Q: A proline sits among leucines and a phenylalanine on a mostly helical patch of this target, a muconolactone isomerase domain-containing protein. What does a nanobody need to bind there?

The target is MKRIIVDIVSNLDAIPNLQDLLPLEFAASLALKEKGVLENLFTKEDRMGAVLIFQDLELEQAKDAVSKLPLFDYFEKVEYFEVSKHF

The starting nanobody is EVQLVESGGGLVQPGGSLRLSCTTSTSLSSLLEVGWYRQAPGKQRELVASIFMEDYPIYADSMKGRFTISRDNARNTVFLEMNNLTTEDTAVYYCNALLLRSAEDLQDYWGQGTQVTVSS

A model of the two together, with the target as the first chain:
Amino acid sequence: MKRIIVDIVSNLDAIPNLQDLLPLEFAASLALKEKGVLENLFTKEDRMGAVLIFQDLELEQAKDAVSKLPLFDYFEKVEYFEVSKHF
Amino acid sequence: EVQLVESGGGLVQPGGSLRLSCTTSTSLSSLLEVGWYRQAPGKQRELVASIFMEDYPIYADSMKGRFTISRDNARNTVFLEMNNLTTEDTAVYYCNALLLRSAEDLQDYWGQGTQVTVSS
């Protein structure tokens, strides 16, 4: 099964008004999960970003979805990996 | 409906300490974020500290090192430990919680507030 892994680098502690923005980011991510295209959301333990796993969409659709996230302007680096899930 | 009840406010001398408590009517693990704001006379309400999810604390820059937020899930209680208090910390302190019911339904709840007065 095809997946797209998205590795997001951001310094969450440097984001102004993080306490307002982080809930909105989580709500936007939940919307993607409810649509069936976001399988997993991980926040990094060092507070330096997140990892998303998308399913059932193409790379350009995943890039579009990420570009609309509330924290997008604060992402320092975003990498996309098209992968095959075996189990 | 989430109900929030603050306690622990009062009068304290400069350099003193206080511990505020906020008890929630629902499980803390069901809340997206819970924390403390304050409002001094003539000022806008401002963040003091919050915990996002289970264990991601967020502090206002001016509170770092003096204030510590923590939670006790078994008692549905969030604490704010305030140390080395100054008169500039005089304010009403409010407990706040966010509940995410669905992607389109983010609900915001506030307590009645507890007064903290730092005076010599």

A: Every structure and outcome here is a computed prediction, plausible but unverified by measurement. Numbering is sequential along each chain. The binder's CDR2 initially covers target Leu12, Leu18, Leu22 and Phe26, all three CDRs meet at target Pro23, and CDR3 reaches target Ala27, Leu30 and Ala31.

Q: With leucine in place of the binder's Tyr56 and arginine in place of Ser102, would binding remain the same?

A: No, it is predicted to fall sharply. Tyr56 lies against target Leu12, Leu22 and Arg47, while Ser102 only grazes the site. The variant cannot be placed reliably, so the lost ring is only a suspect.

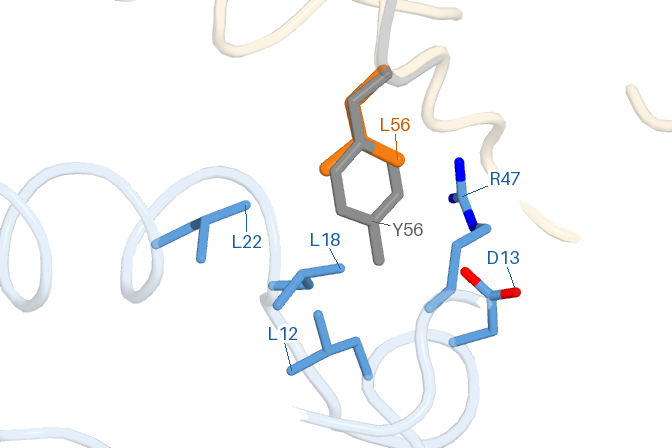
Leucine (new, orange) in place of Tyr56 (old, gray), overlaid on the earlier pose near target Leu12, Leu22 and Arg47 (blue). Each close-up shows one of several predicted models, with close polar atoms joined by dashes; the text goes by what most predictions agree on, which may be fewer bonds.

Q: Would you expect phenylalanine in place of Tyr56, with isoleucine in place of Leu98, to loosen the hold?

A: No, the modelled hold tightens, and both changes enter the baseline. Phe56 keeps tyrosine's contacts and adds target Leu18, perhaps because a ring without a hydroxyl suits these leucines. Ile98 still meets target Pro23, and binder Glu33 now reaches target Gln19. Either change could be responsible.

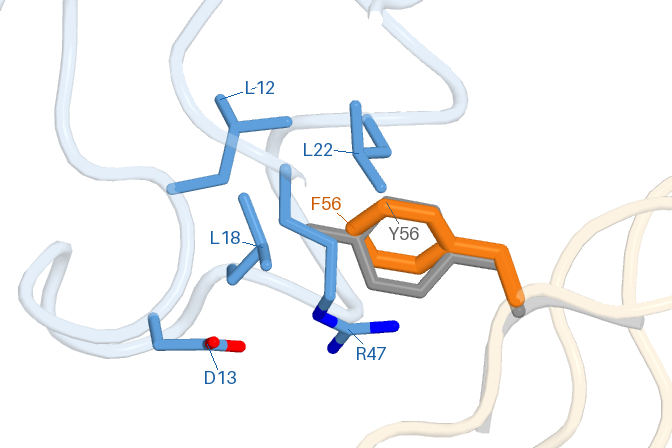
Phenylalanine in place of Tyr56, near target Leu12, Leu18, Leu22 and Arg47.

Q: Which way does binding move with leucine in place of Phe56 and phenylalanine in place of Ala103?

A: Steeply downward, in the prediction. Leu56 gains target Phe26 but loses Leu18 and Arg47. In CDR3, the bulky Phe103 trades target Leu30 for charged Glu34, probably a poorer partner.

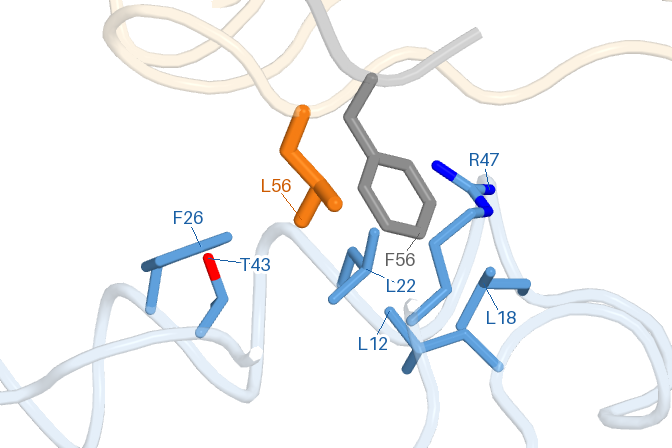
Leucine in place of Phe56, near target Leu12, Leu18, Leu22 and Phe26.

Q: Does valine in place of Leu32, with tyrosine in place of Phe52, impair binding?

A: Yes, predicted binding suffers badly. The shorter Val32 loses target Pro23. Tyr52 hydrogen-bonds to the backbone of target Gln19 but leaves Phe26, while binder Glu33 and Ile58 lose Gln19. The new bond apparently cannot repay the lost packing.

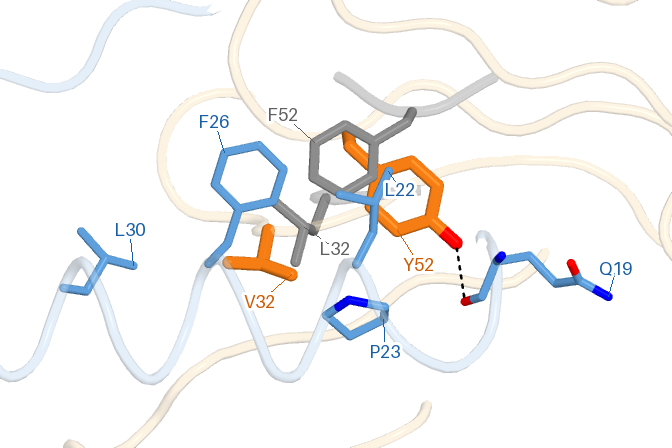
Tyrosine in place of Phe52 and valine in place of Leu32, near target Gln19, Pro23 and Phe26.

Q: I can only afford improvements. Does threonine in place of Phe56, with valine in place of Ile98, qualify?

A: It doesn't; expected binding drops greatly, and no trustworthy pose emerges. Both side chains shrink, which may uncover the target's leucines and Pro23.

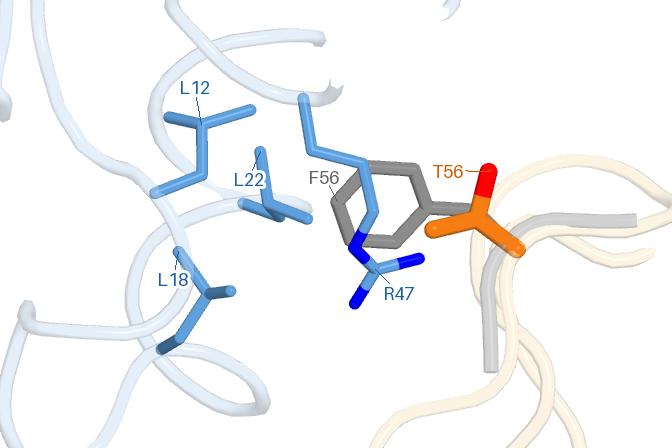
Threonine in place of Phe56, overlaid on the earlier pose near target Leu12, Leu18 and Leu22.

Q: Could threonine in place of Glu33 and aspartate in place of Phe56 weaken the interaction?

A: Yes, a large weakening is predicted. Asp56 abandons the target's leucines and only brushes Arg47, despite their opposite charges. Thr33 hardly reaches target Gln19, and binder Pro57 loses its backbone hydrogen bond to target Arg47. New hydrogen bonds from binder Ser50 and Ala103 apparently cannot compensate.

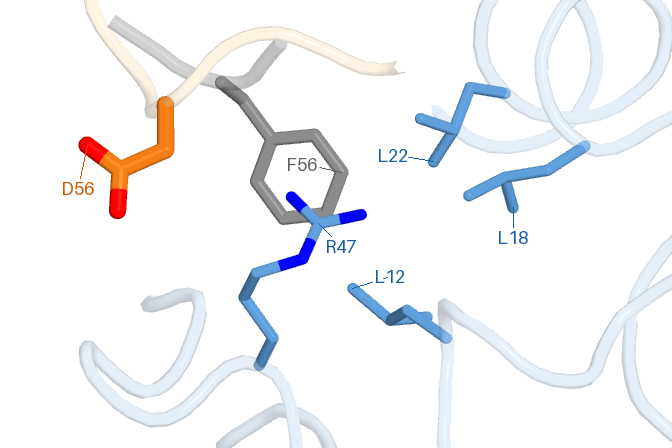
Aspartate in place of Phe56, near target Leu12, Leu18, Leu22 and Arg47.

Q: If tyrosine in place of Phe56 and aspartate in place of Leu100 were the only differences from the baseline, would binding stay level?

A: No, it is predicted to decrease greatly. Tyr56 gives up target Leu18, and Asp100 loses leucine's packing against target Ala27 and Leu30. The starting design accommodates Tyr56, so a charge beside that nonpolar surface may be the larger burden.

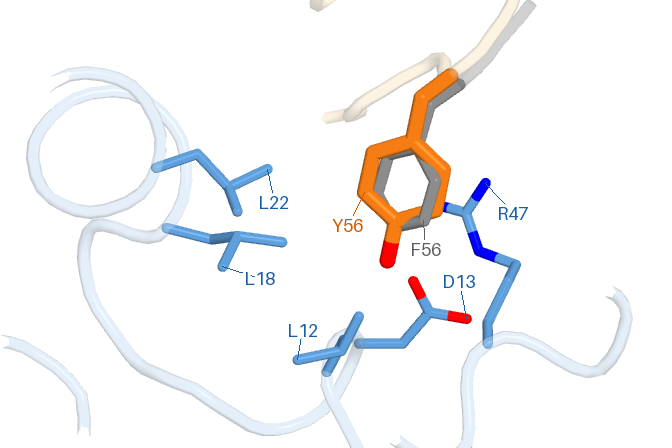
Tyrosine in place of Phe56, near target Leu12, Leu18, Leu22 and Arg47.

Q: Would threonine in place of Phe56 and isoleucine in place of Leu106 loosen the hold?

A: Yes, the modelled hold loosens severely. Baseline Leu106 rests on target Pro23, but the variant's contacts are uncertain. Both rounds with Thr56 end this way, which suggests the missing ring matters.

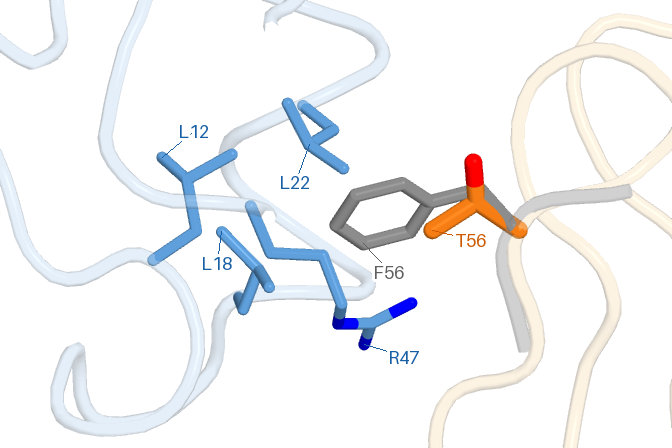
Threonine in place of Phe56, superimposed on the earlier pose near target Leu12, Leu18 and Leu22.

Q: What direction does binding take with threonine in place of Ile98 and valine in place of Ala103?

A: No real shift is predicted, and the baseline stays. Thr98 only skims target Pro23, while Val103 keeps target Leu30 and Ala31. Binder Leu100 loses its packing, but Leu106 gains target Leu24. The contacts don't explain why this evens out.

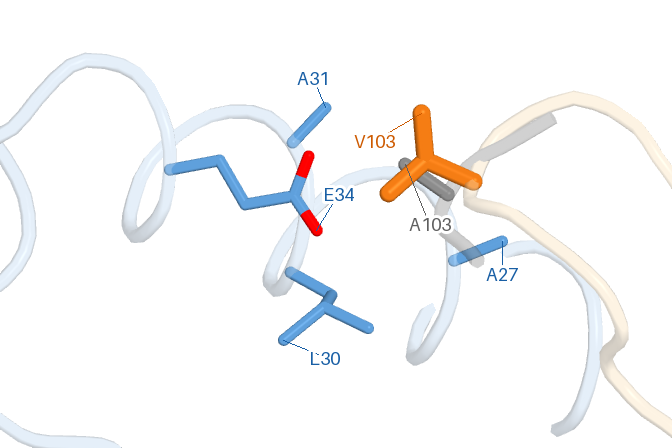
Valine in place of Ala103, near target Leu30, Ala31 and Glu34.

Q: Does isoleucine in place of Leu100, with tyrosine in place of Ser102, qualify as an improvement?

A: It doesn't; computed binding falls a long way, without a dependable pose. Branching nearer the backbone might spoil position 100's fit against target Ala27 and Leu30, or tyrosine might crowd a spot where serine scarcely touches.

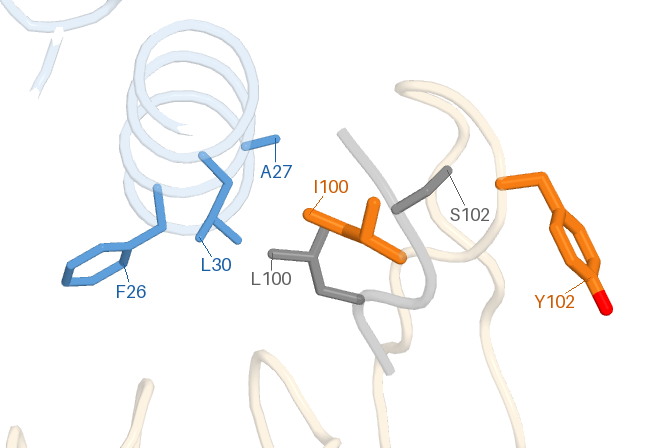
Isoleucine in place of Leu100 and tyrosine in place of Ser102, near target Phe26, Ala27 and Leu30.

Q: Could valine in place of Phe52 and isoleucine in place of Leu100 weaken the interaction?

A: Yes, it is predicted to weaken greatly. The binder sits differently, with Ile100 on target Leu24. Phe52 spans target Leu22, Pro23 and Phe26, whereas Val52 merely grazes target Ala31, Leu32 and Lys35. The ring may help set the binder's orientation.

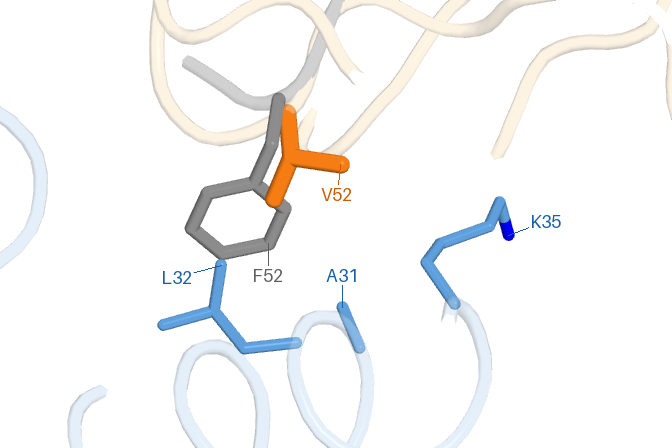
Valine in place of Phe52, with the old binder overlaid on the new pose near target Ala31, Leu32 and Lys35.

Q: With leucine in place of Phe52 and tyrosine in place of Ile98, might binding weaken?

A: Yes, a large loss is expected, and the pose is unresolved. Both original residues touch target Pro23, so shrinking one and enlarging the other may disrupt the fit around it.

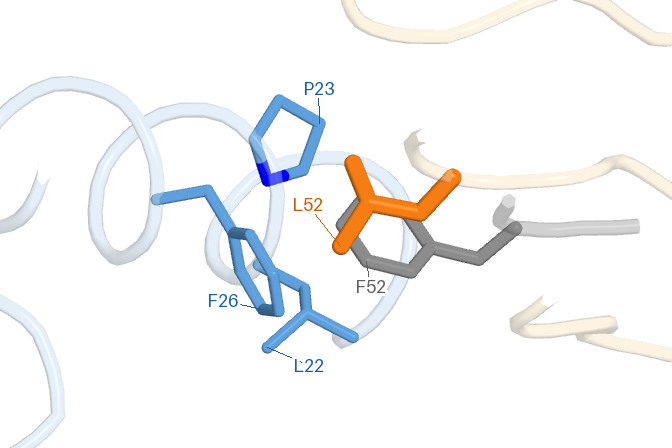
Leucine in place of Phe52, near target Leu22, Pro23 and Phe26.

Q: Would binding remain the same with isoleucine in place of Ala103 and methionine in place of Leu106?

A: No, predicted binding decreases. Ile103 keeps target Ala31 but exchanges Leu30 for Ala27, and Met106 still meets target Pro23. Extra bulk or methionine's flexibility could cost something, though the contacts give no clear cause.

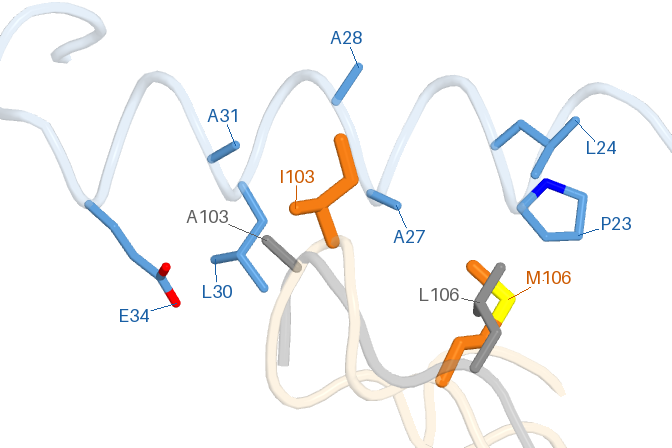
Isoleucine in place of Ala103 and methionine in place of Leu106, near target Pro23, Ala27, Leu30 and Ala31.

Q: Would you expect tyrosines in place of Leu100 and Leu106 to loosen the hold?

A: Yes, the modelled hold is far looser. Tyr100 adds target Phe26, but Tyr106 moves from target Pro23 to Leu24 and Ala27, and binder Ala103 loses target Leu30. The larger rings may keep CDR3 from seating well.

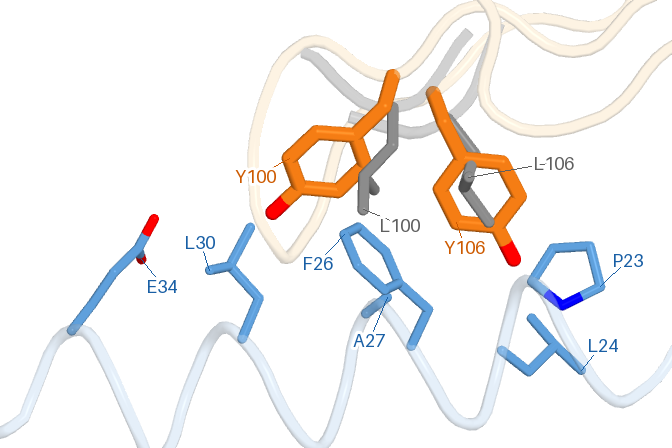
Tyrosines in place of Leu100 and Leu106, near target Pro23, Leu24, Phe26 and Leu30.

Q: Which way does binding go with leucine in place of Ile98 and lysine in place of Leu106?

A: Downward, by prediction. Leu98 keeps target Pro23, but Lys106 loses it and only brushes Leu24, a nonpolar neighbour unlikely to favor a charge. Binder Glu33 also slips off target Gln19.

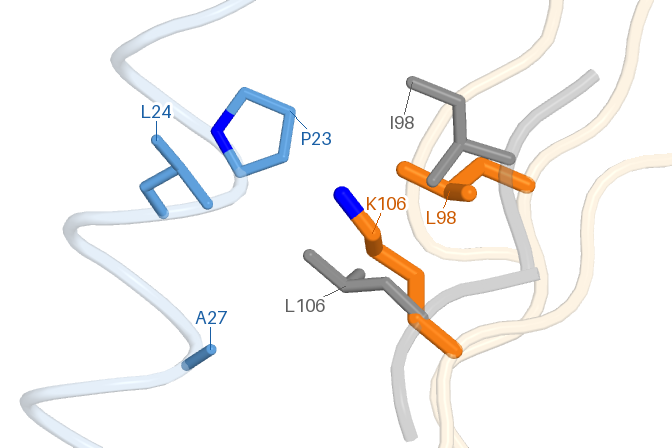
Lysine in place of Leu106 and leucine in place of Ile98, near target Pro23, Leu24 and Ala27.

Q: Does arginine in place of Phe52, with threonine in place of Ile58, impair binding?

A: Yes, computed binding is heavily impaired, with no reliable placement. Baseline Phe52 covers the site's centre, and Ile58 lies against target Leu18 and Gln19. Polar replacements probably suit this largely greasy surface poorly.

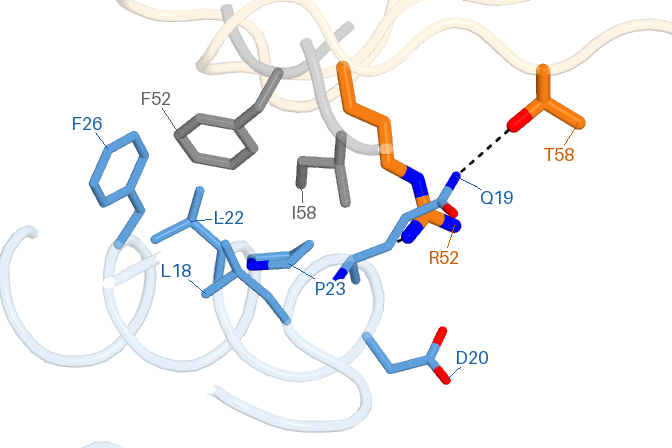
Arginine in place of Phe52 and threonine in place of Ile58, near target Leu18, Gln19, Leu22 and Phe26.

Q: Is lysine in place of Leu32, with arginine in place of Phe56, worth a place in my budget?

A: It isn't; expected binding plunges, and the new contacts are uncertain. Binder Leu32 normally covers target Pro23 and Phe26. Both changes put charge where hydrophobic packing was, and target Arg47 might also repel Arg56.

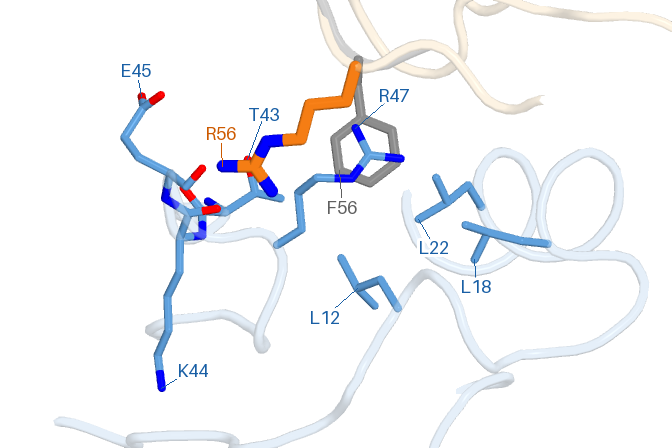
Arginine in place of Phe56, overlaid on the earlier pose near target Leu12, Leu22, Glu45 and Arg47.

Q: Could glutamine in place of Glu33 and leucine in place of Pro57 weaken the interaction?

A: Unlikely; it is predicted to strengthen, and both changes join the baseline. Where Glu33 simply rests against target Gln19, Gln33 hydrogen-bonds to its backbone and touches Pro23. An amide can donate a hydrogen bond that a carboxylate cannot, which may help. Leu57 keeps the backbone bond to target Arg47, and binder Leu106 gains target Leu24 and Ala27. Neither change is tested alone.

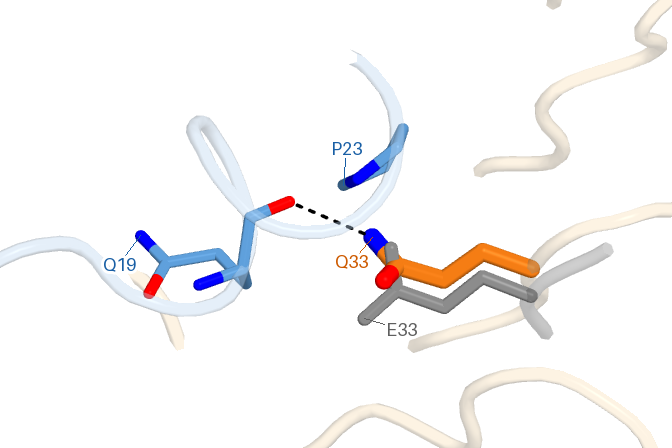
Glutamine in place of Glu33, near target Gln19 and Pro23.

Q: Which design comes out best?

A: The one carrying Gln33, Phe56, Leu57 and Ile98, which has a confidently modelled interface and is predicted to bind far better than the start. Its sequence is EVQLVESGGGLVQPGGSLRLSCTTSTSLSSLLQVGWYRQAPGKQRELVASIFMEDFLIYADSMKGRFTISRDNARNTVFLEMNNLTTEDTAVYYCNAILLRSAEDLQDYWGQGTQVTVSS

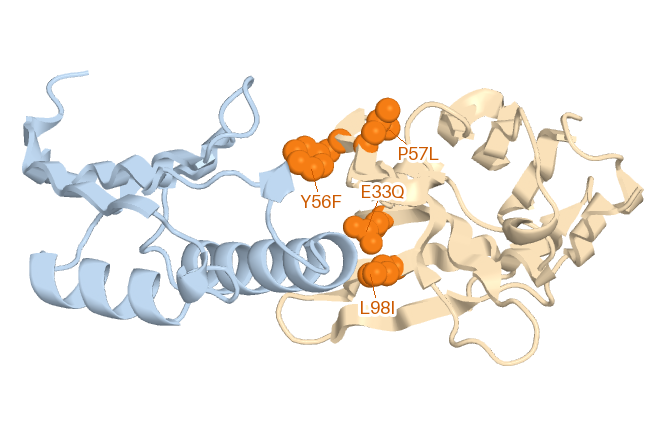
The final complex, with the target pale blue, the binder pale orange and side chains that differ from the start as orange spheres.

Q: So what does this target want from a binder?

A: The predictions favor a closely fitted hydrophobic face built around two CDR2 phenylalanines: Phe52 over target Leu22, Pro23 and Phe26, and Phe56 against target Leu12, Leu18, Leu22 and Arg47. Aliphatic binder residues surround them, with Leu32, Ile98 and Leu106 at target Pro23, Ile58 at target Leu18, and Leu100 and a small residue at 103 by target Leu30. The favored hydrogen bonds involve backbone, linking binder Gln33 to target Gln19 and binder Leu57 to target Arg47.

Because the changes come in pairs, preferences at single positions remain inferences. Still, the predictions favor avoiding smaller or charged residues at binder positions 52 and 56, charges at 32, 100 and 106, and bulky aromatics along the contacting face of CDR3.